# Minibinder mutations against a calcineurin-like phosphoesterase

The target was a calcineurin-like phosphoesterase domain-containing protein from unclassified Candidatus Omnitrophota.

Target sequence: MRYLIFSDIHSNWEAFEVFLDCLRKEKPDKIIFLGDAVGYGADPEKVVNALLELKPFLCAGNHDWAVAGKLSLEYFNPFARDAIEWTRKNISPAAFEFLYSLPLKYEEESFICVHASIFEPYSFHYITNREEAAFNFQFLEKKLCFIGHTHQPEVYVQGENKIFFLKEEEIDIDLRYRYIINVGSIGQPRDRDPRICFCIYDEEKRKISYKRLGYNIIKAQNKILKNKLPPFLAYRLGMGI

Starting binder: MDEVLERIKYLVEQIIDSGSIEALYELDDIVEDGPISDEIKKKIDAAFIKLLENPVKNGDYFYDDLKE

Co-folded model of the target and the binder:
Amino acid sequence: MRYLIFSDIHSNWEAFEVFLDCLRKEKPDKIIFLGDAVGYGADPEKVVNALLELKPFLCAGNHDWAVAGKLSLEYFNPFARDAIEWTRKNISPAAFEFLYSLPLKYEEESFICVHASIFEPYSFHYITNREEAAFNFQFLEKKLCFIGHTHQPEVYVQGENKIFFLKEEEIDIDLRYRYIINVGSIGQPRDRDPRICFCIYDEEKRKISYKRLGYNIIKAQNKILKNKLPPFLAYRLGMGI
Amino acid sequence: MDEVLERIKYLVEQIIDSGSIEALYELDDIVEDGPISDEIKKKIDAAFIKLLENPVKNGDYFYDDLKE
């Protein structure tokens, strides 16, 4: 079974379009989306419509729930909050219902998927270091967990006495260990590489591979500016931050 | 609060004048970590409008492989 797992599109149509073209070539057995279809970017309706046609297995991100009114805006920075408020005014009722109906988690036989954290998935806590990963491993009932949320393609490995951190293009899975795998971001990479990021899990080969592809960043930036969204959000796209 | 505003002004100046990557990373951290007033947000937005109008001055992070 080959799984293509992606996250954090953030209304970035130019990035998602490149991803969709790549998806046709990869021909995975299953497609899994880890949430944050919306927020930040200028094309929420286009992204949601494409997800409705693609019909991936999926879960909700914090921006999806915030747009759908299921999460308080109090804890969002003011740039993100502006984008969420703008998005609420610029999506159809059908797109709203899609976001509202997103489940918190998706499970396969050998792994689980959540947007942010295994512990209390509805709280969307970050996993950004070994200590936070170690805490989350206590609640993991499978060998693997795939996450997004931080926009950084990073892997935590629970060994016998220690948590290891990995940042490699390809990772061989050893089922004696357990793994938390962040798939990175399609629409707003934050690892200082502006290219889209997603991963492929080949279950038979026990291999995780990251993919990075360029997209028309200027066009995405221009849409943000034309829609009067915060210019900082446009600038970040070129920097991968 | 006045100290945060002064730090942000300094970081924006470093980004505009020299294309400082370190200043940009620090500003991004401040935006993500702390509450930012509407006044501060407006100043940041105004500065980044200017940076986007002058991409060469901003350290030239344009990703050329997108132009196929």
């Amino acid at each position: 079974m080959r799984y293509l797992i992606f996250s954090d599109i953030h209304s970035n149509w130019e990035a998602f379009e490149v991803f969709l073209d790549c998806l046709r070539k990869e021909k995975p057995d299953k497609i899994i989306f880890l949430g944050d279809a919306v927020g930040y970017g200028a094309d929420p309706e286009k992204v949601v419509n494409a997800l409705l046609e693609l019909k991936p297995f999926l879960c909700a991100g914090n921006h999806d729930w915030a747009v759908a009114g299921k999460l308080s805006l109090e804890y969002f920075n003011p740039f993100a909050r502006d984008a969420i408020e703008w998005t609420r005014k610029n999506i159809s009722p059908a797109a709203f219902e899609f976001l509202y109906s997103l489940p918190l988690k998706y499970e396969e036989e050998s792994f689980i998927c959540v947007h942010a954290s295994i512990f209390e998935p509805y709280s969307f806590h970050y996993i950004t270091n070994r200590e936070e990963a170690a805490f989350n491993f206590q609640f993991l009932e499978k060998k693997l967990c795939f996450i997004g949320h931080t926009h950084q393609p990073e892997v935590y490995v629970q060994g016998e006495n220690k948590i290891f951190f990995l940042k490699e293009e390809e990772i061989d899975i050893d089922l004696r260990y357990r793994y938390i795998i962040n798939v990175g971001s399609i629409g707003q990479p934050r690892d200082r590489d502006p290219r889209i990021c997603f991963c492929i899990y080949d279950e038979e080969k026990r291999k995780i591979s990251y993919k990075r592809l360029g997209y028309n960043i200027i066009k995405a930036q221009n849409k943000i500016l034309k829609n009067k969204l915060p210019p900082f959000l446009a600038y970040r796209l070129g920097m991968g931050i | 609060m006045d100290e945060v505003l002064e730090r942000i002004k300094y970081l924006v100046e470093q980004i505009i004048d020299s294309g400082s990557i370190e200043a940009l990373y620090e500003l991004d951290d401040i935006v993500e970590d702390g509450p930012i007033s509407d006044e501060i947000k407006k100043k940041i937005d105004a500065a980044f409008i200017k940076l986007l109008e002058n991409p060469v001055k901003n350290g030239d992070y344009f990703y050329d492989d997108l132009k196929e």

Every structure and binding outcome below was computed, and nothing was measured experimentally.

## 1. p.Lys41Met/p.Phe62Lys/p.Asp65Phe

Binder Lys41, in helix 3, lay against target Pro78 and Phe79 and formed a salt bridge with Asp82. In the binder's tail, Phe62 had no stable contact and Asp65 grazed target Gly214.

Predicted binding was weaker than for the starting design, which remained the current lead. No reliable pose emerged. Methionine cannot form the salt bridge, but the mutations' effects could not be separated.

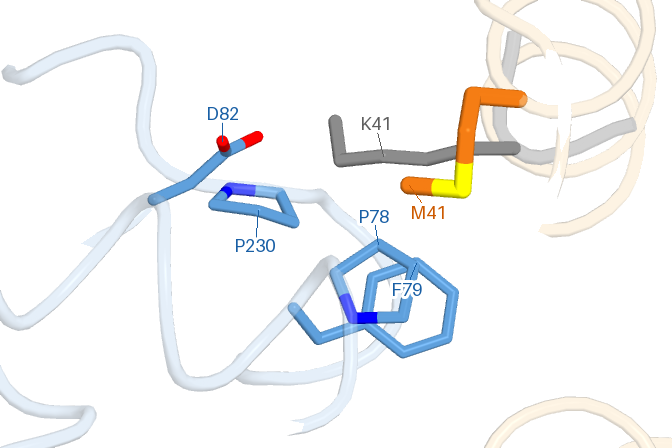
p.Lys41Met beside target Pro78, Phe79 and Asp82, with the old side chain gray, the new one orange and target residues blue. Only one of the repeated predictions is pictured each time, with dashes for its possible hydrogen bonds; the text goes by what most predictions agree on, which may be fewer bonds.

## 2. p.Phe48Arg

Phe48, in binder helix 3, rested on target Pro231, Phe232 and Tyr235.

Predicted affinity decreased sharply, and the variant could not be placed with confidence. This hydrophobic patch probably tolerated a buried charge poorly.

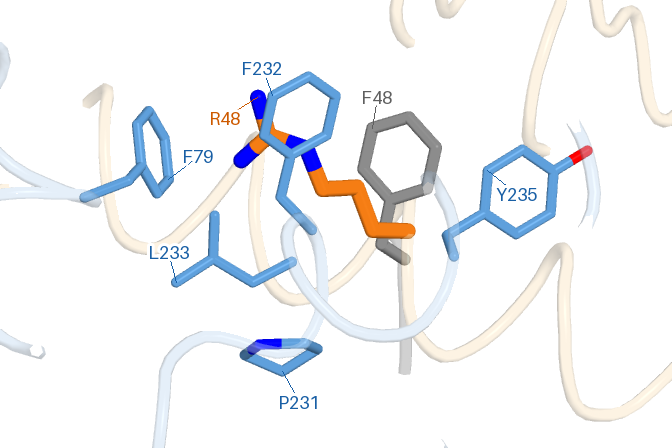
p.Phe48Arg overlaid on the earlier pose, near target Pro231, Phe232 and Tyr235.

## 3. p.Asp45Met

Asp45, also in binder helix 3, touched target Pro230 and Pro231.

Predicted binding was greatly reduced, with no dependable pose. Despite the nonpolar neighbors, the site may have needed a short, polar side chain.

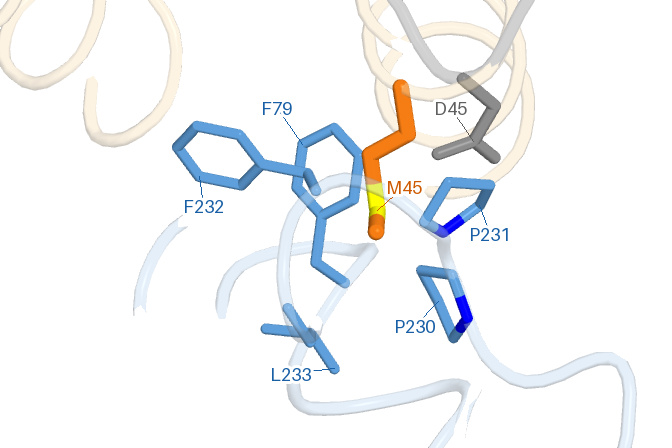
p.Asp45Met overlaid on the earlier pose, near target Pro230, Pro231 and Phe232.

## 4. p.Tyr25Glu/p.Ile44Met/p.Asp45Phe

Tyr25, in binder helix 2, contacted target Arg192 and Ile241. In helix 3, Ile44 met target Phe79 and Phe232, and Asp45 met Pro230 and Pro231.

The combination gave much weaker predicted binding and no credible pose. Replacing Asp45 was a plausible cause given variant 3, though the other mutations could have contributed.

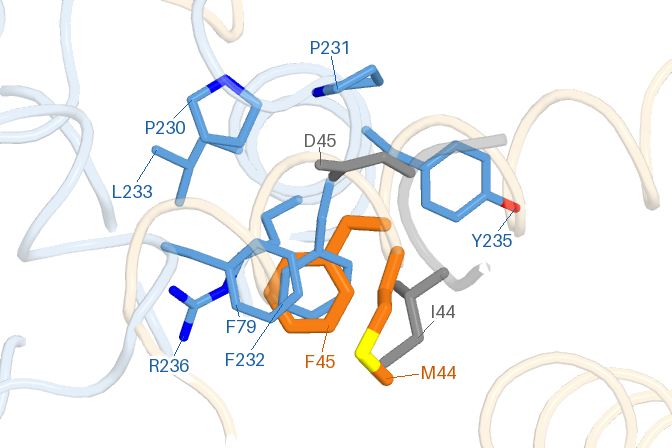
p.Ile44Met and p.Asp45Phe overlaid on the earlier pose, near target Phe79, Pro231 and Phe232.

## 5. p.Lys41Met/p.Asp45Glu/p.Leu52Lys

Along binder helix 3, Lys41 paired with target Asp82, Asp45 touched Pro230 and Pro231, and Leu52 nestled among Leu225, Pro231, Ala234 and Tyr235.

Predicted affinity fell steeply, leaving the pose uncertain. Removing a salt bridge, lengthening residue 45 or putting a charge in a hydrophobic pocket could each have been responsible.

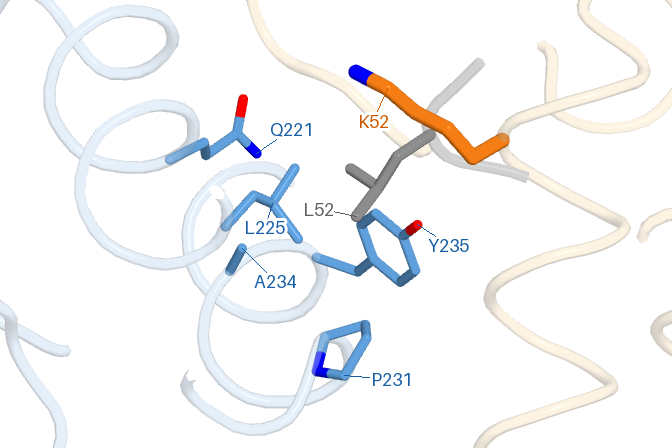
p.Leu52Lys among target Leu225, Pro231, Ala234 and Tyr235.

## 6. p.Ile15Phe/p.Phe48Trp/p.Leu66Phe

Ile15, in binder helix 1, brushed target Tyr235. Phe48 covered target Pro231, Phe232 and Tyr235, while Leu66 in the tail touched target Ile217.

Predicted binding was far weaker, without a trustworthy pose. All three side chains grew, so crowding was possible, but it could not be traced to one position.

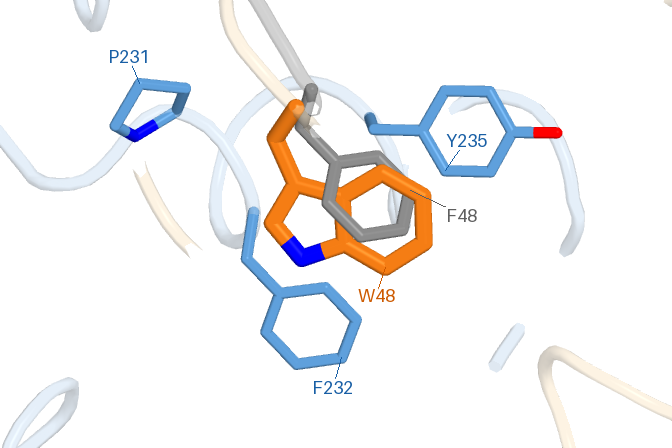
p.Phe48Trp beside target Pro231, Phe232 and Tyr235.

## 7. p.Ile49Lys

Ile49, in binder helix 3, touched only target Pro231.

Predicted binding improved, and this variant became the current lead. Lys49 kept the proline contact, while binder Asn58 lost touch with target Tyr235. The contacts did not explain the gain, although lysine can suit an interface edge by packing with its carbon chain and leaving its charge in water.

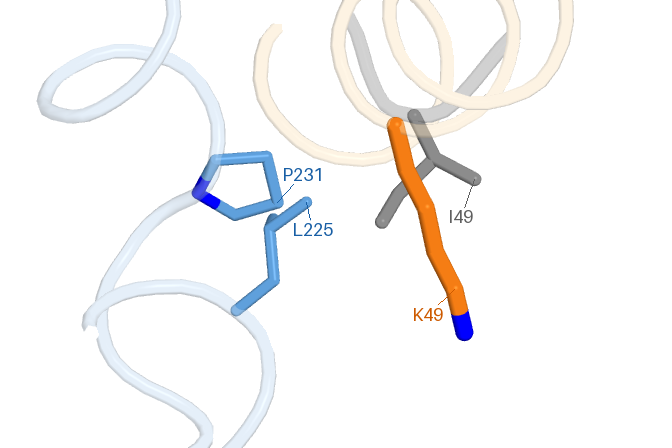
p.Ile49Lys near target Leu225 and Pro231.

## 8. p.Asp65Phe

In the current lead, binder Asp65 had no persistent target contact.

Predicted affinity decreased, so the mutation was dropped. Phe65 reached target Gln221, but that polar partner may have offered little compensation for adding an exposed hydrophobic ring to the tail.

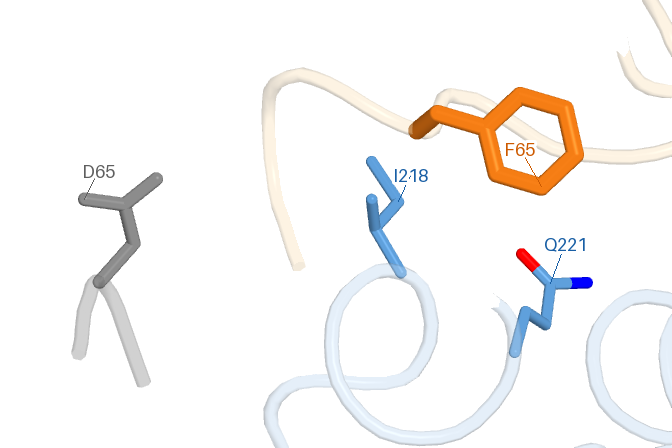
p.Asp65Phe near target Ile218 and Gln221, with the old binder overlaid on the new pose.

## 9. p.Glu32Ala/p.Leu52Trp/p.Phe62Leu

Glu32, in binder helix 2, hydrogen-bonded to target Asn77 and formed salt bridges with Arg190 and Arg236. Leu52 contacted target Leu225, Pro231 and Tyr235, whereas Phe62 had no regular partner.

Predicted binding was reduced. Neither Ala32 nor Leu62 engaged the target. Trp52 traded Pro231 for Gln221 and gained a backbone hydrogen bond with Tyr235, but binder Leu24, Ile44 and Lys49 each lost a contact. Both the missing polar interactions and the bulkier ring may have mattered.

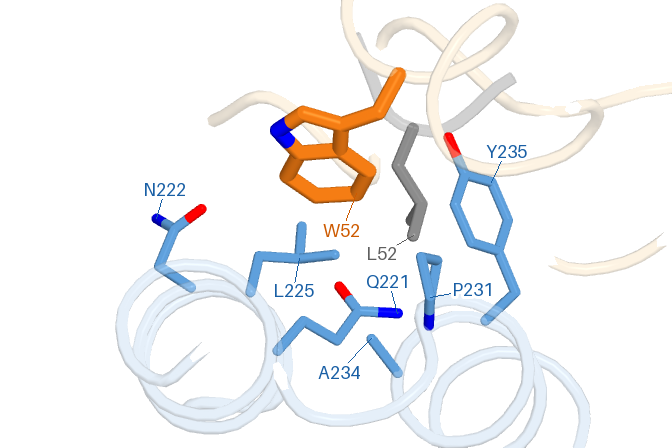
p.Leu52Trp beside target Gln221, Leu225, Pro231 and Tyr235.

## 10. p.Tyr25Val

Binder Tyr25 leaned on target Arg192 and Ile241.

Predicted binding was stronger, making this the current lead. Val25 retained only Ile241, but binder Glu22 now formed a salt bridge with target Arg192, and Ile21 packed against that arginine. Binder Ile15 also settled on target Tyr235, while Asp28 left Ile241 and Glu32 left Arg190. Removing the large ring probably let the start of helix 2 engage Arg192.

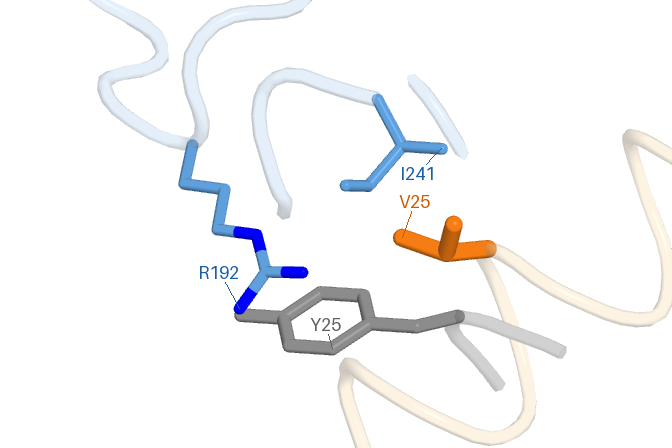
p.Tyr25Val near target Arg192 and Ile241.

## 11. p.Lys41Met

Binder Lys41 still lay across target Pro78 and Phe79, with its charge paired to Asp82.

Predicted affinity decreased substantially. Met41 preserved the packing but lacked the salt bridge, and binder Asp45 lost contact with target Phe79. With this mutation now isolated, the charge pair appeared to be what made lysine valuable.

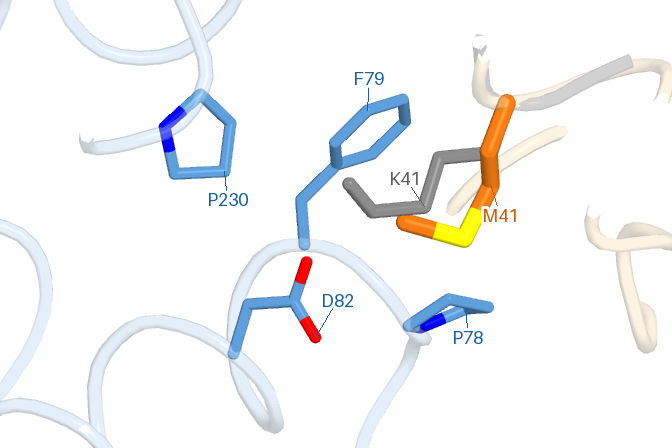
p.Lys41Met beside target Pro78, Phe79 and Asp82.

## 12. p.Leu27Val/p.Phe48Met/p.Tyr61Phe

Leu27, in binder helix 2, touched target Phe232. Phe48 sat on target Pro231, Phe232 and Tyr235, and Tyr61 in the tail made no lasting contact.

Predicted affinity increased, and all three mutations entered the current lead. Met48 kept the same partners, Val27 only skimmed Phe232, and Phe61 stayed unengaged. Binder Asp28 regained target Ile241, and Ile36 picked up Pro78 and Phe79. Smaller side chains around Phe232 may have allowed a closer fit, but no mutation could be credited individually.

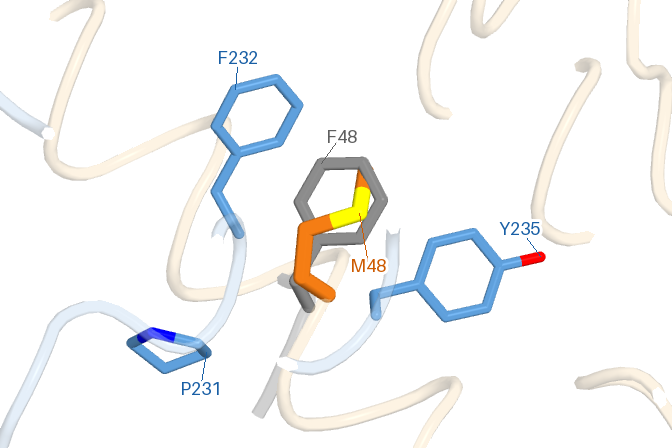
p.Phe48Met against target Pro231, Phe232 and Tyr235.

## 13. p.Asp45Glu/p.Phe62Arg/p.Asp65Phe

Binder Asp45 now contacted target Phe79, Pro230 and Pro231 and hydrogen-bonded to the backbone of Phe232. Phe62 and Asp65 had no steady partners.

Predicted binding was much weaker, and no convincing pose was found. Disturbing that hydrogen bond was one possible cause, confounded by the two tail mutations.

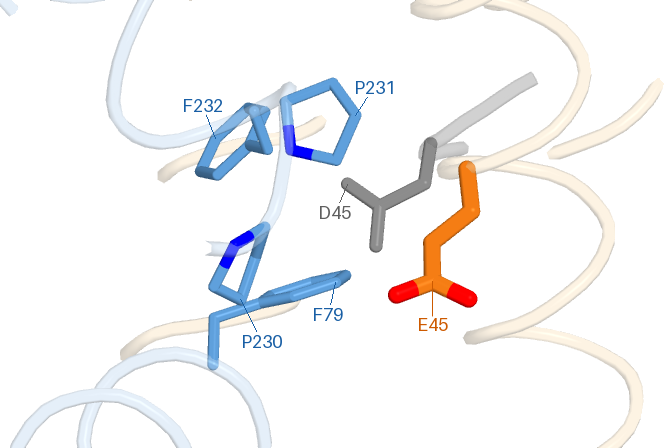
p.Asp45Glu near target Phe79, Pro230, Pro231 and Phe232.

## 14. p.Asp45Glu

This mutation alone added one methylene to binder Asp45, which sat by target Phe79, Pro230 and Pro231 and bonded to the Phe232 backbone.

Predicted binding was markedly reduced. Glu45 kept Phe79 and Pro231 but lost Pro230 and the hydrogen bond. Binder Asp28, Ile36 and Leu52 each lost a contact too. Since the charge was preserved, side-chain length seemed critical, consistent with the methionine and phenylalanine variants here.

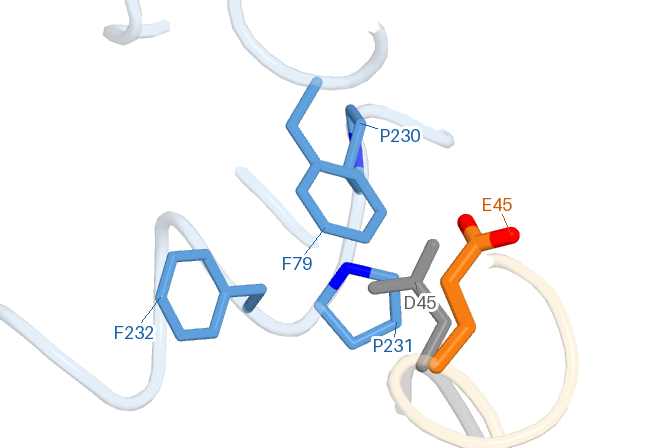
p.Asp45Glu beside target Phe79, Pro230, Pro231 and Phe232.

## 15. p.Ile30Leu

Ile30, in binder helix 2, had no consistent contact with the target.

Predicted binding was weaker. Leu30 made none either, though binder Tyr63 gained a hydrogen bond to target Gln221 and Leu52 slipped off Pro231. Altered packing within the binder might have shifted the interface.

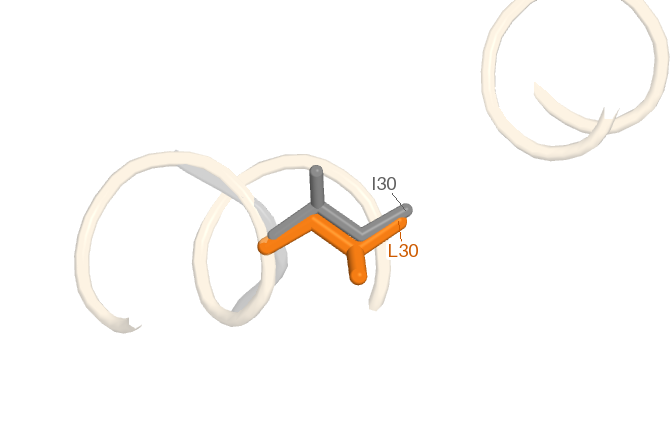
p.Ile30Leu, with no target residue close enough to draw.

## 16. p.Asp65Phe

Binder Asp65 remained without a stable target partner in the current lead.

Predicted affinity dropped heavily, and the pose was unreliable. As in variant 8, aspartate was preferred, perhaps because this tail position favored a water-exposed side chain.

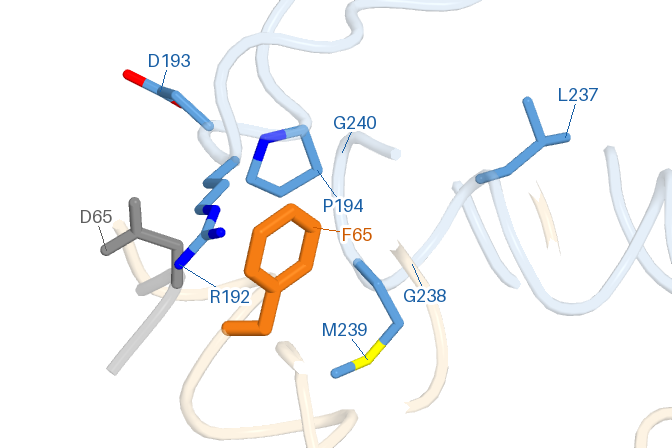
p.Asp65Phe overlaid on the earlier pose, near target Arg192, Pro194 and Met239.

## 17. p.Asp38Tyr

Asp38, at the start of binder helix 3, made no regular target contact.

Predicted binding was far weaker. Tyr38 also stayed clear of the target, and binder Ile15 lost its contact with target Tyr235. These small differences did not account for so large a decrease.

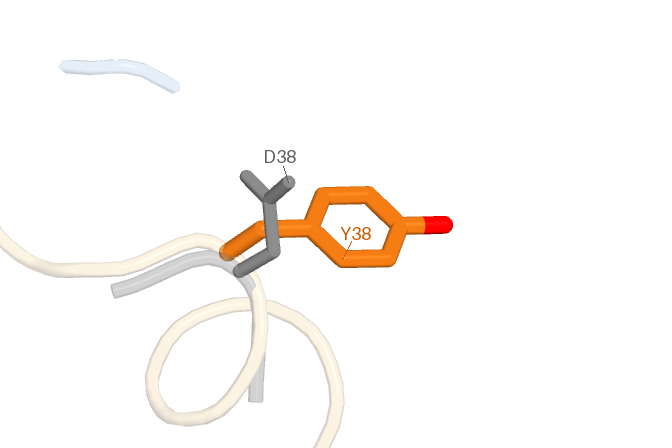
p.Asp38Tyr, with no target residue near enough to show.

## The best design

Variant 12 was the best overall, carrying p.Tyr25Val/p.Leu27Val/p.Phe48Met/p.Ile49Lys/p.Tyr61Phe. Its interface was modelled confidently, and its predicted binding was much stronger than that of the starting design.

Final binder: MDEVLERIKYLVEQIIDSGSIEALVEVDDIVEDGPISDEIKKKIDAAMKKLLENPVKNGDFFYDDLKE

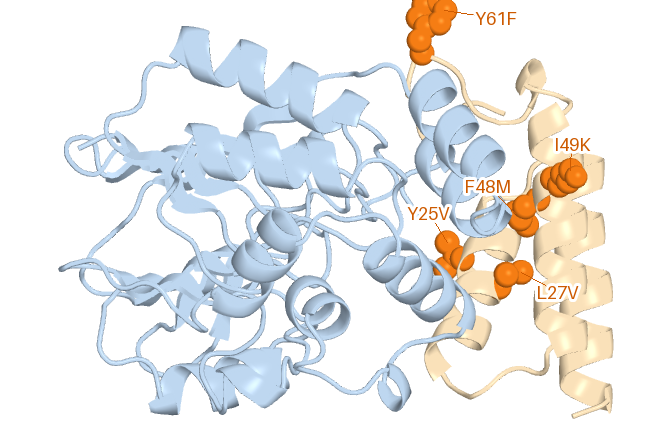
The final complex, with the target pale blue, the binder pale orange and side chains that differ from the start as orange spheres.

## What the predictions favored for this target

The modelled interface centered on target Phe79, Pro231, Phe232 and Tyr235, covered by hydrophobic binder residues including Leu24, Ile44, Met48, Leu51 and Leu52. Position 48 accepted phenylalanine or methionine but not arginine. Tryptophan at 48, and tryptophan or lysine at 52, appeared only in combinations with weaker predicted binding.

The clearest polar requirements were binder Lys41, paired with target Asp82, and the short Asp45, reaching the Phe232 backbone. On helix 2, Glu22 and Asp28 complemented target Arg192 and Arg236, and Glu32 bonded to Asn77, although none was mutated alone. At the edges, the predictions favored valine over tyrosine at binder position 25 and lysine over isoleucine at 49.

The changes to avoid were removing the charge at binder position 41, lengthening residue 45, burying a charge at 48, and putting aromatic rings in place of Asp38 or Asp65. Even a conservative swap at Ile30 reduced predicted affinity, so positions without target contacts were not automatically free to change.